The target is a bacterial dephospho-CoA kinase.

Target sequence: MTISPVIPVCRLCGAEVTVSNTCSTGEIIVINGTCGSGKSTVAEILQDKGYLAIDGDCVIQSVRHKKGIKQYQWDELINEIACEIDILSLFGESFVLSHMILPGDLEKFIEIFKARNLRYKFILLKPEYQTAVARCQTRTCHTSITPEEWIKHFYDLLVYDNDNVDIVDNTNMTAYETAEAILTLPCRRNEK

Starting binder sequence: MKYSPGVRKLIKIAKRFLRKIIKAEKNGKKPDEDDIARLKIALDLIYFRYGVDITIEELEKEV

Co-folded model of the target and the binder:
């Protein structure tokens, strides 16, 4: 059998999508939290359960590579995540985004999901502070250790005055238990 | 020979659309162009996001 696909896919700068009928019936689980909160590990478990993954750190590296710079703007990152959502939405699957979302950006993400008719869960993993610090300092998968003052800075910043965010205190939970708890939470849909 | 969960999921997706294409051709019908597009995009994601090169010909051997 010979198949001659003609769909252009832009490798690192995003793909032009030429599919005439998109599948937007899946859900997106957003796992937010500081270093040491466990968001990447929980996202990996959700991948094993069949979710397609978007890793915020990988999107950051893609933006840096594409622009040839060490820094990025928050709006550039959010736009690249939206492009990843559009690509993955073509398959009719659910997906997980692991990314630290500051309170000032929350509404931008809600607008992205609303425009795409995506059901969503916003999860903030918030273990007790000392647990987050200990988990971050004992991780060996990074080439550098996140300074504690950066952990505290963001830990204090991730405060939401929005009832769309579900806070999960995973201080005494395994990553598997955390993923199961997240799966039992109801999805949200932005009314109107 | 073990792929990551993300690659395994995308392979399953690619196989799903490839099976739809093969079925259409066996029934004497033109395959849905959206299915062809989705197959190619899934394989491109496997290549560009994960560094794994899987061709349609290789995938056909497994469906």
């Amino acid at each position: 059998m010979t198949i001659s696909p003609v769909i252009p896919v832009c490798r690192l700068c995003g793909a032009e999508v030429t599919v005439s009928n998109t599948c937007s019936t899946g859900e997106i689980i957003v796992i937010n939290g500081t270093c040491g909160s466990g968001k990447s590990t929980v996202a990996e478990i959700l991948q094993d359960k069949g979710y397609l993954a978007i890793d915020g750190d990988c999107v950051i590296q893609s933006v840096r590579h594409k622009k040839g710079i060490k820094q990025y703007q928050w709006d550039e990152l959010i736009n690249e995540i939206a492009c990843e959502i559009d690509i993955l939405s073509l398959f009719g699957e659910s997906f997980v985004l692991s990314h630290m979302i500051l309170p000032g950006d929350l509404e931008k993400f809600i607008e992205i999901f609303k425009a795409r008719n995506l059901r969503y869960k916003f999860i903030l993993l918030k273990p007790e502070y000392q647990t987050a610090v200990a988990r971050c300092q004992t991780r060996t998968c990074h080439t550098s250790i996140t300074p504690e003052e950066w952990i505290k800075h963001f830990y204090d910043l991730l405060v939401y005055d929005n009832d769309n965010v579900d806070i999960v205190d995973n201080t005494n939970m395994t990553a598997y238990e955390t993923a199961e708890a997240i799966l039992t939470l109801p999805c949200r849909r932005n009314e109107k | 020979m073990k792929y990551s969960p993300g690659v395994r999921k995308l392979i399953k997706i690619a196989k799903r659309f490839l099976r739809k294409i093969i079925k259409a051709e066996k029934n004497g019908k033109k395959p849905d162009e959206d299915d062809i597009a989705r197959l190619k995009i899934a394989l491109d994601l496997i290549y560009f996001r994960y560094g794994v090169d899987i061709t349609i010909e290789e995938l056909e051997k497994e469906v």

All structures and outcomes here were computed, and none was confirmed by experiment.

## R38L

R38, on the binder's second helix, lay against the target's V19 and F91 and hydrogen bonded to the backbone of N21 and L90. Replacing it with leucine was computed to be unfavorable, so the starting design remained the template, the best design so far. Leucine touched V19, L90 and F91, but its side chain cannot hydrogen bond, which probably cost it. Binder K9 and D34 also each lost a bond to the target's backbone.

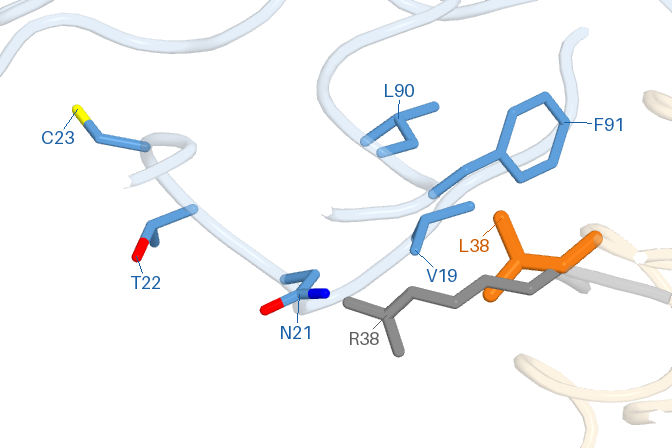
R38L near target V19, N21, L90 and F91, with the old side chain gray, the new one orange and target residues blue. Dashes in these pictures mark polar contacts in a single prediction; only those that persist from model to model count as bonds in the text.

## R38Y

The next variant put tyrosine in place of the same arginine. Predicted binding was much weaker, and no reliable pose emerged. A rigid ring probably cannot reach both target backbone sites as a long, flexible arginine can.

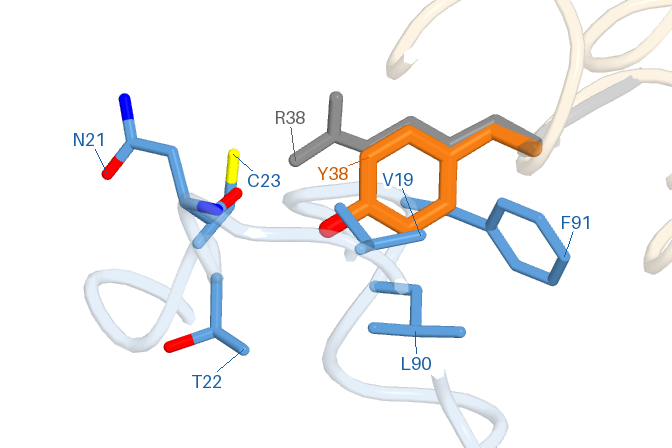
R38Y laid onto the template's pose, near target V19, N21, L90 and F91.

## A37M+I41R

On the second helix, A37 grazed target V19 and I41 rested on target F91. The variant underperformed badly in silico, with no dependable placement. A charge beside F91's ring may be costly, though the bulkier methionine could also be responsible.

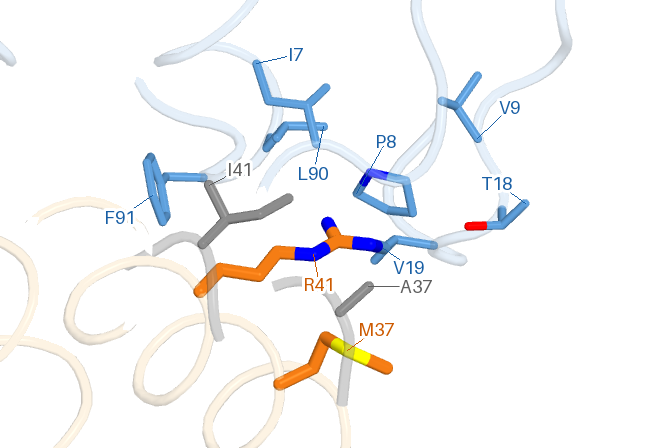
A37M+I41R near target V19, L90 and F91.

## P5A+I41V

P5, on the binder's first helix, touched target Q47 and D48, while I41 met F91. Together these replacements left predicted binding about level, and neither was kept. Alanine preserved proline's contacts, and valine touched target V17, L90 and F91, so both smaller side chains appeared to fit.

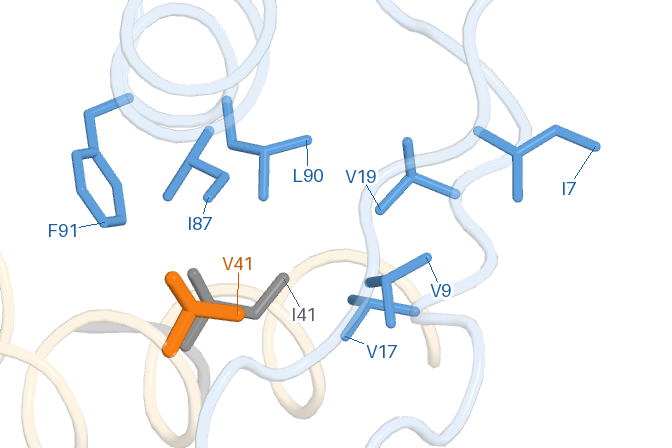
I41V near target V17, L90 and F91.

## D34I

D34, on the second helix, nestled against target V19 and S20, hydrogen bonding to the S20 side chain and the backbone of S20 and N21. The isoleucine variant was expected to be a weaker binder. The pose shifted, leaving I34 just brushing target L90, while binder R38 lost its bond to N21 and L45 lost contact with target I87. Aspartate's polar contacts likely held this end in place.

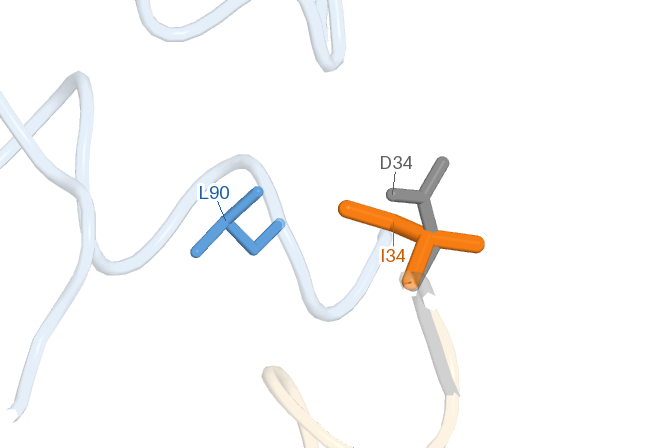
D34I near target L90, with the old binder laid onto the new pose.

## K9R

From the first helix, K9 touched target G50, L52 and E93, forming a hydrogen bond to the G50 backbone and a salt bridge with E93. Arginine was computed to be highly unfavorable and gave no trustworthy pose. Since the charge was unchanged, its broader tip may have been a poor fit.

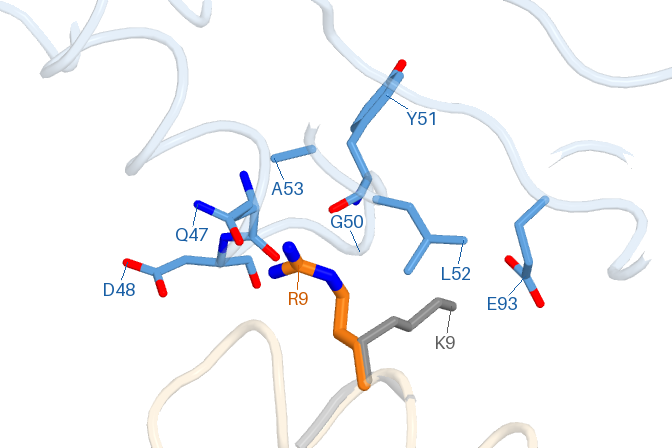
K9R laid onto the template's pose, near target G50, L52 and E93.

## I36L+A42G

Both positions lie on the second helix, where I36 had no consistent target contact and A42 sat against target F91. Predicted binding fell sharply, and the complex could not be modelled with confidence. Glycine removes the methyl group touching F91 and tends to destabilize helices, making it the likelier cause, although it was not tested alone.

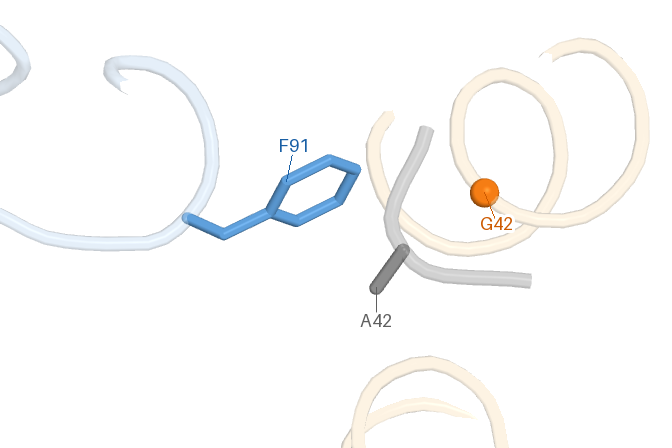
A42G beside target F91.

## P5V

Here valine replaced the proline that touched target Q47 and D48. This variant underperformed the template in silico. V5 kept only Q47, and binder L10 lost contact with target L52. A branched side chain may sit less easily here than proline or alanine.

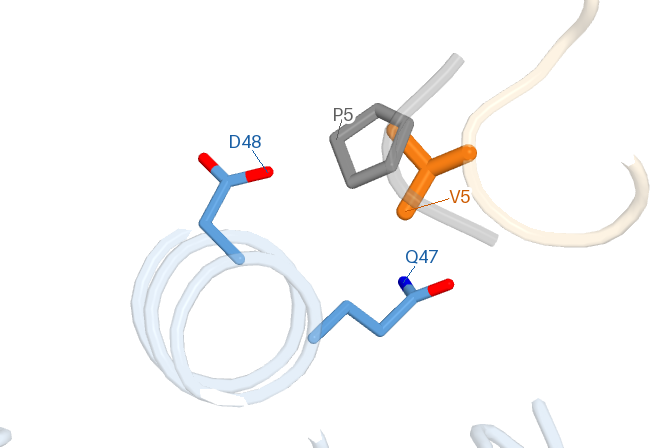
P5V beside target Q47 and D48.

## R38N

Asparagine took the place of the arginine that bonded to the backbone of target N21 and L90. The result was expected to be a far weaker binder and had no credible pose. Asparagine can donate hydrogen bonds, but it is uncharged and probably too short to span these sites.

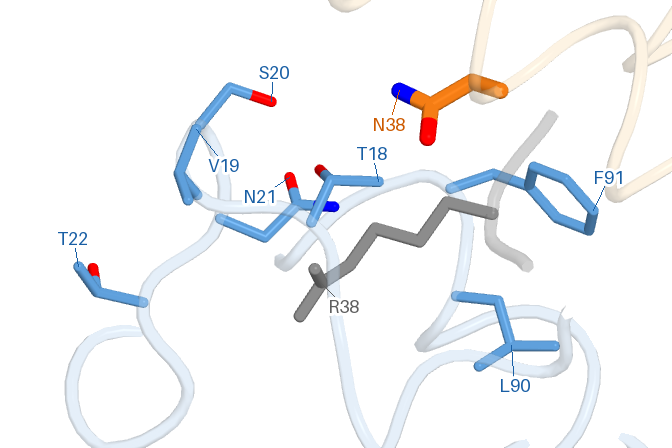
R38N near target V19, N21, L90 and F91.

## K9R+R38H

This pair changed both helices, at the lysine paired with target E93 and the arginine bonded to target N21 and L90. Predicted binding was far weaker, with the binder's position uncertain. K9R had done as much alone, so histidine's contribution could not be read.

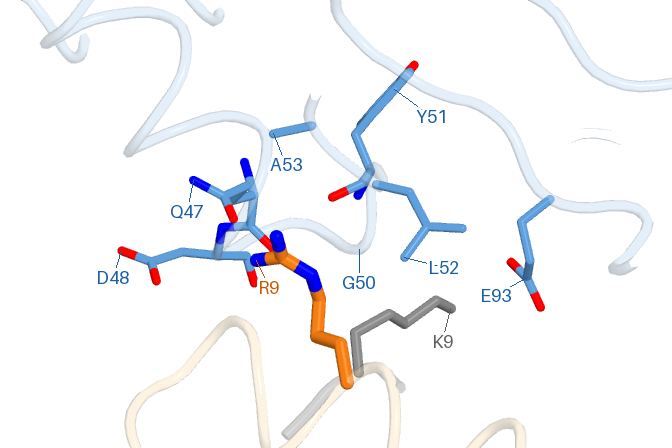
K9R laid onto the template's pose, near target G50, L52 and E93.

## E25D+D34N

E25, on the first helix, made no lasting contact with the target, whereas D34 bonded to target S20 and N21. The combination was computed to be unfavorable. Neither new residue held a steady contact. Despite its similar shape, asparagine lacks aspartate's charge and second acceptor oxygen, which may explain the lost bonds, though an effect of E25D cannot be excluded.

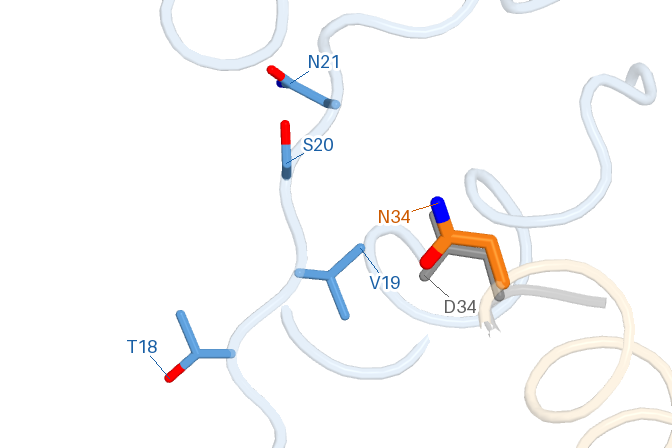
D34N near target V19, S20 and N21.

## G6Q+R16K

On the first helix, G6 only skimmed target Q47, and R16 made a salt bridge with target E93 and a hydrogen bond to the F91 backbone. The variant outperformed the starting design in silico and became the template.

Q6 lay against target Q47, L52 and A53 and hydrogen bonded to the backbone of Y51 and A53. K16 kept both of arginine's interactions, and binder F17 gained contact with F91. Glutamine's amide, which both donates and accepts hydrogen bonds, suits the exposed backbone around this target strand. That is a plausible source of the gain, but neither replacement was tested separately.

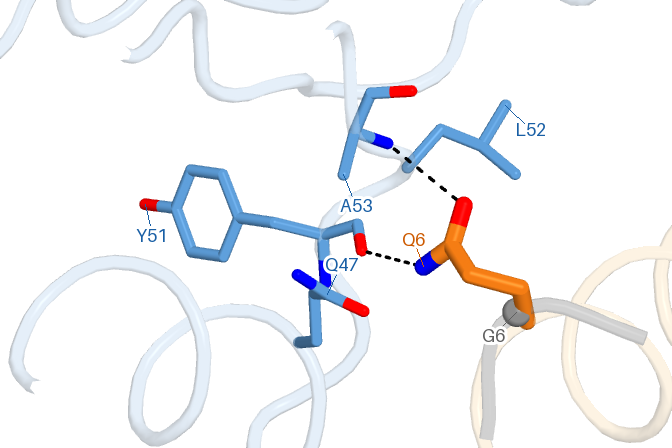
G6Q near target Q47, Y51, L52 and A53.

## I13E+R49K

I13, on the first helix, touched target L52, F91 and E93, while R49, on the second, formed a salt bridge with target E84. Predicted binding was weaker than the new template's. K49 kept the bridge, but E13 retained only F91. The pose moved, creating a few contacts elsewhere while breaking the bonds from binder Q6 and K9 to the backbone of target Y51 and G50. Glutamate is the likelier cause, since it puts a negative charge on a hydrophobic patch beside the acidic E93.

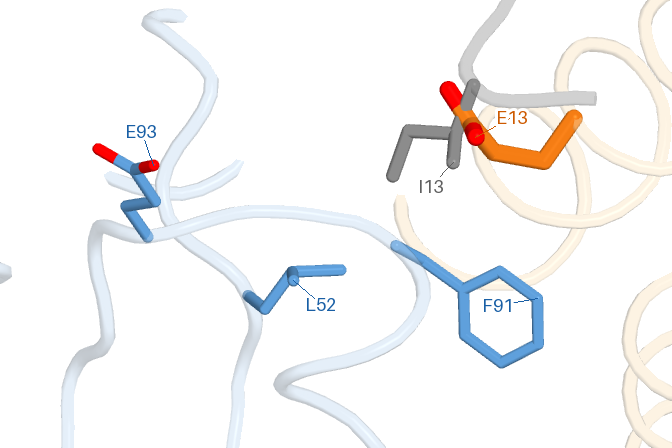
I13E near target L52, F91 and E93.

## R49Y

Tyrosine replaced the arginine paired with target E84. This was expected to give a weaker binder. Y49 touched target L12 instead, and binder Q6 and K16 lost their bonds to the backbone of target Y51 and F91. The new contact apparently did not make up for the salt bridge.

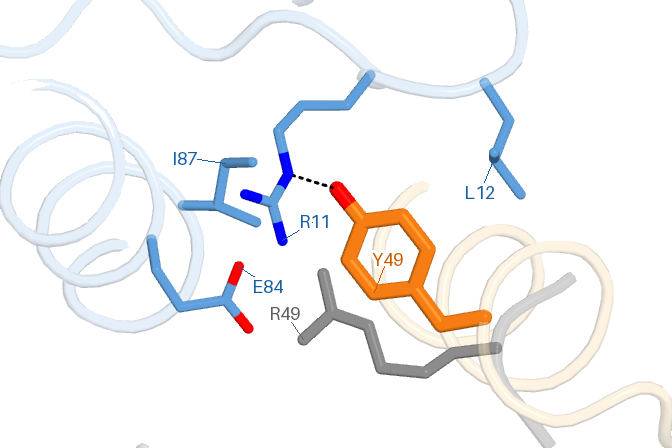
R49Y near target L12 and E84.

## I41V

In the current template, I41 touched target V17 and F91. Valine, now tried alone, was computed to be favorable and was carried forward. V41 met L90 and F91, and binder R38 also settled against L90. Removing one carbon may have let the helix sit closer while keeping the contact hydrophobic. The earlier neutral result with valine included P5A and lacked G6Q+R16K, so the benefit may depend on context.

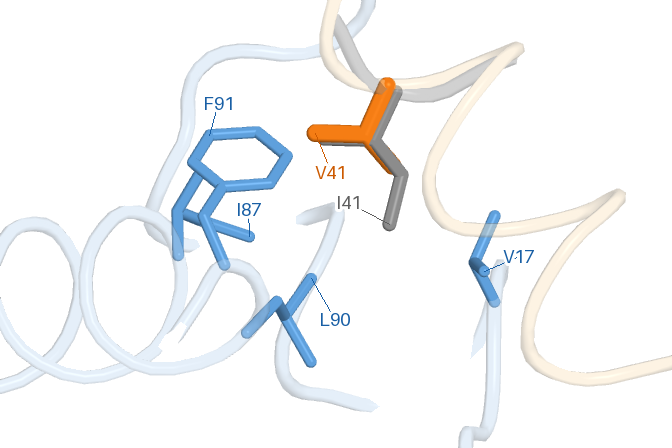
I41V near target V17, L90 and F91.

## P5A+F48Y

By now, binder P5 only brushed target Q47 and D48, and F48, on the second helix, had no stable contact. The variant performed about the same in silico, so the template stood. A5 touched the same residues just as lightly. Y48 reached target L12 and C13, but those contacts brought no evident gain.

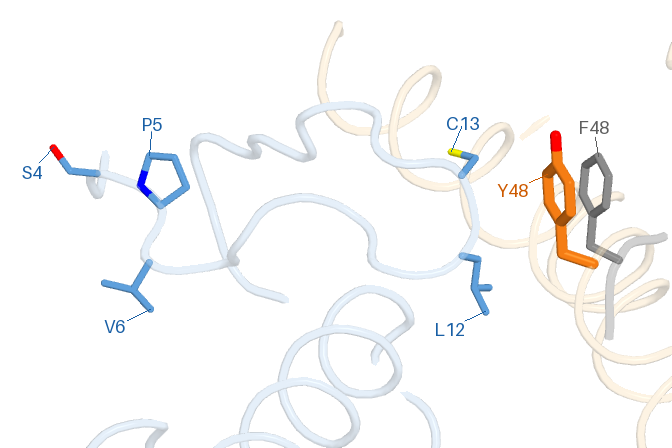
F48Y near target L12 and C13.

## Q6F+D34Y

Q6 bonded to the backbone of target Y51 and A53, and D34 to target S20 and N21. With aromatic rings at both positions, predicted binding dropped steeply and no convincing pose remained. Removing a set of hydrogen bonds from each helix, while adding bulk, was the probable cause, though the two effects could not be separated.

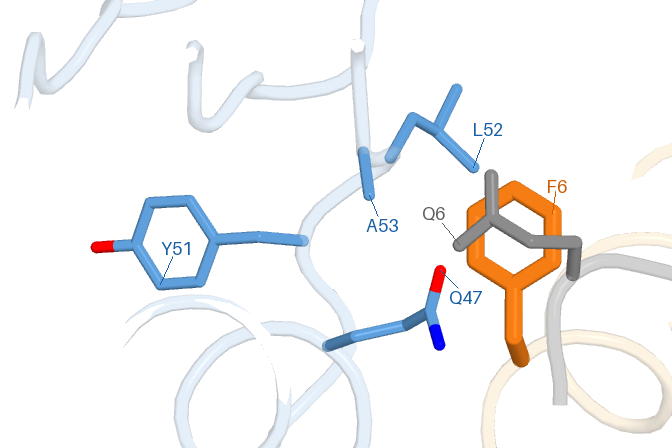
Q6F near target Q47, Y51, L52 and A53.

## What the predictions favor

The best design carried G6Q+R16K+I41V. It had a confidently modelled interface and was expected to be a stronger binder than the starting design.

Final binder sequence: MKYSPQVRKLIKIAKKFLRKIIKAEKNGKKPDEDDIARLKVALDLIYFRYGVDITIEELEKEV

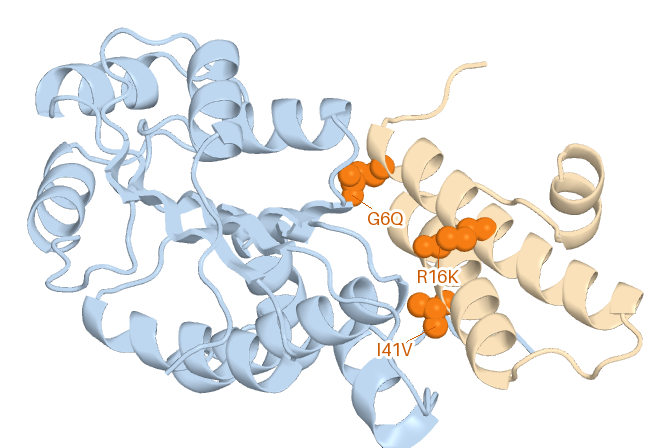
The final complex, with the target pale blue, the binder pale orange and side chains that differ from the start as orange spheres.

The predictions favored a hydrophobic center around target L52, I87, L90 and F91, covered by binder L10, I13, F17, V41, A42 and L45. Valine suited position 41. Variants that put a charge at 13 or 41, or glycine at 42, fared worse, though each also carried another replacement.

Around that center, the target appeared to want precisely placed polar groups, many facing its backbone. These were glutamine at binder position 6 for Y51 and A53, aspartate at 34 for S20 and N21, and arginine at 38 for N21 and L90. Positive side chains at 9 and 16 paired with target E93, and another at 49 with E84. Lysine or arginine made the salt bridge at 16 and 49, but position 9 favored lysine.

The computed results argue against branching at position 5, against replacing D34 or R38, and against trading hydrogen bonds or salt bridges for hydrophobic or aromatic bulk.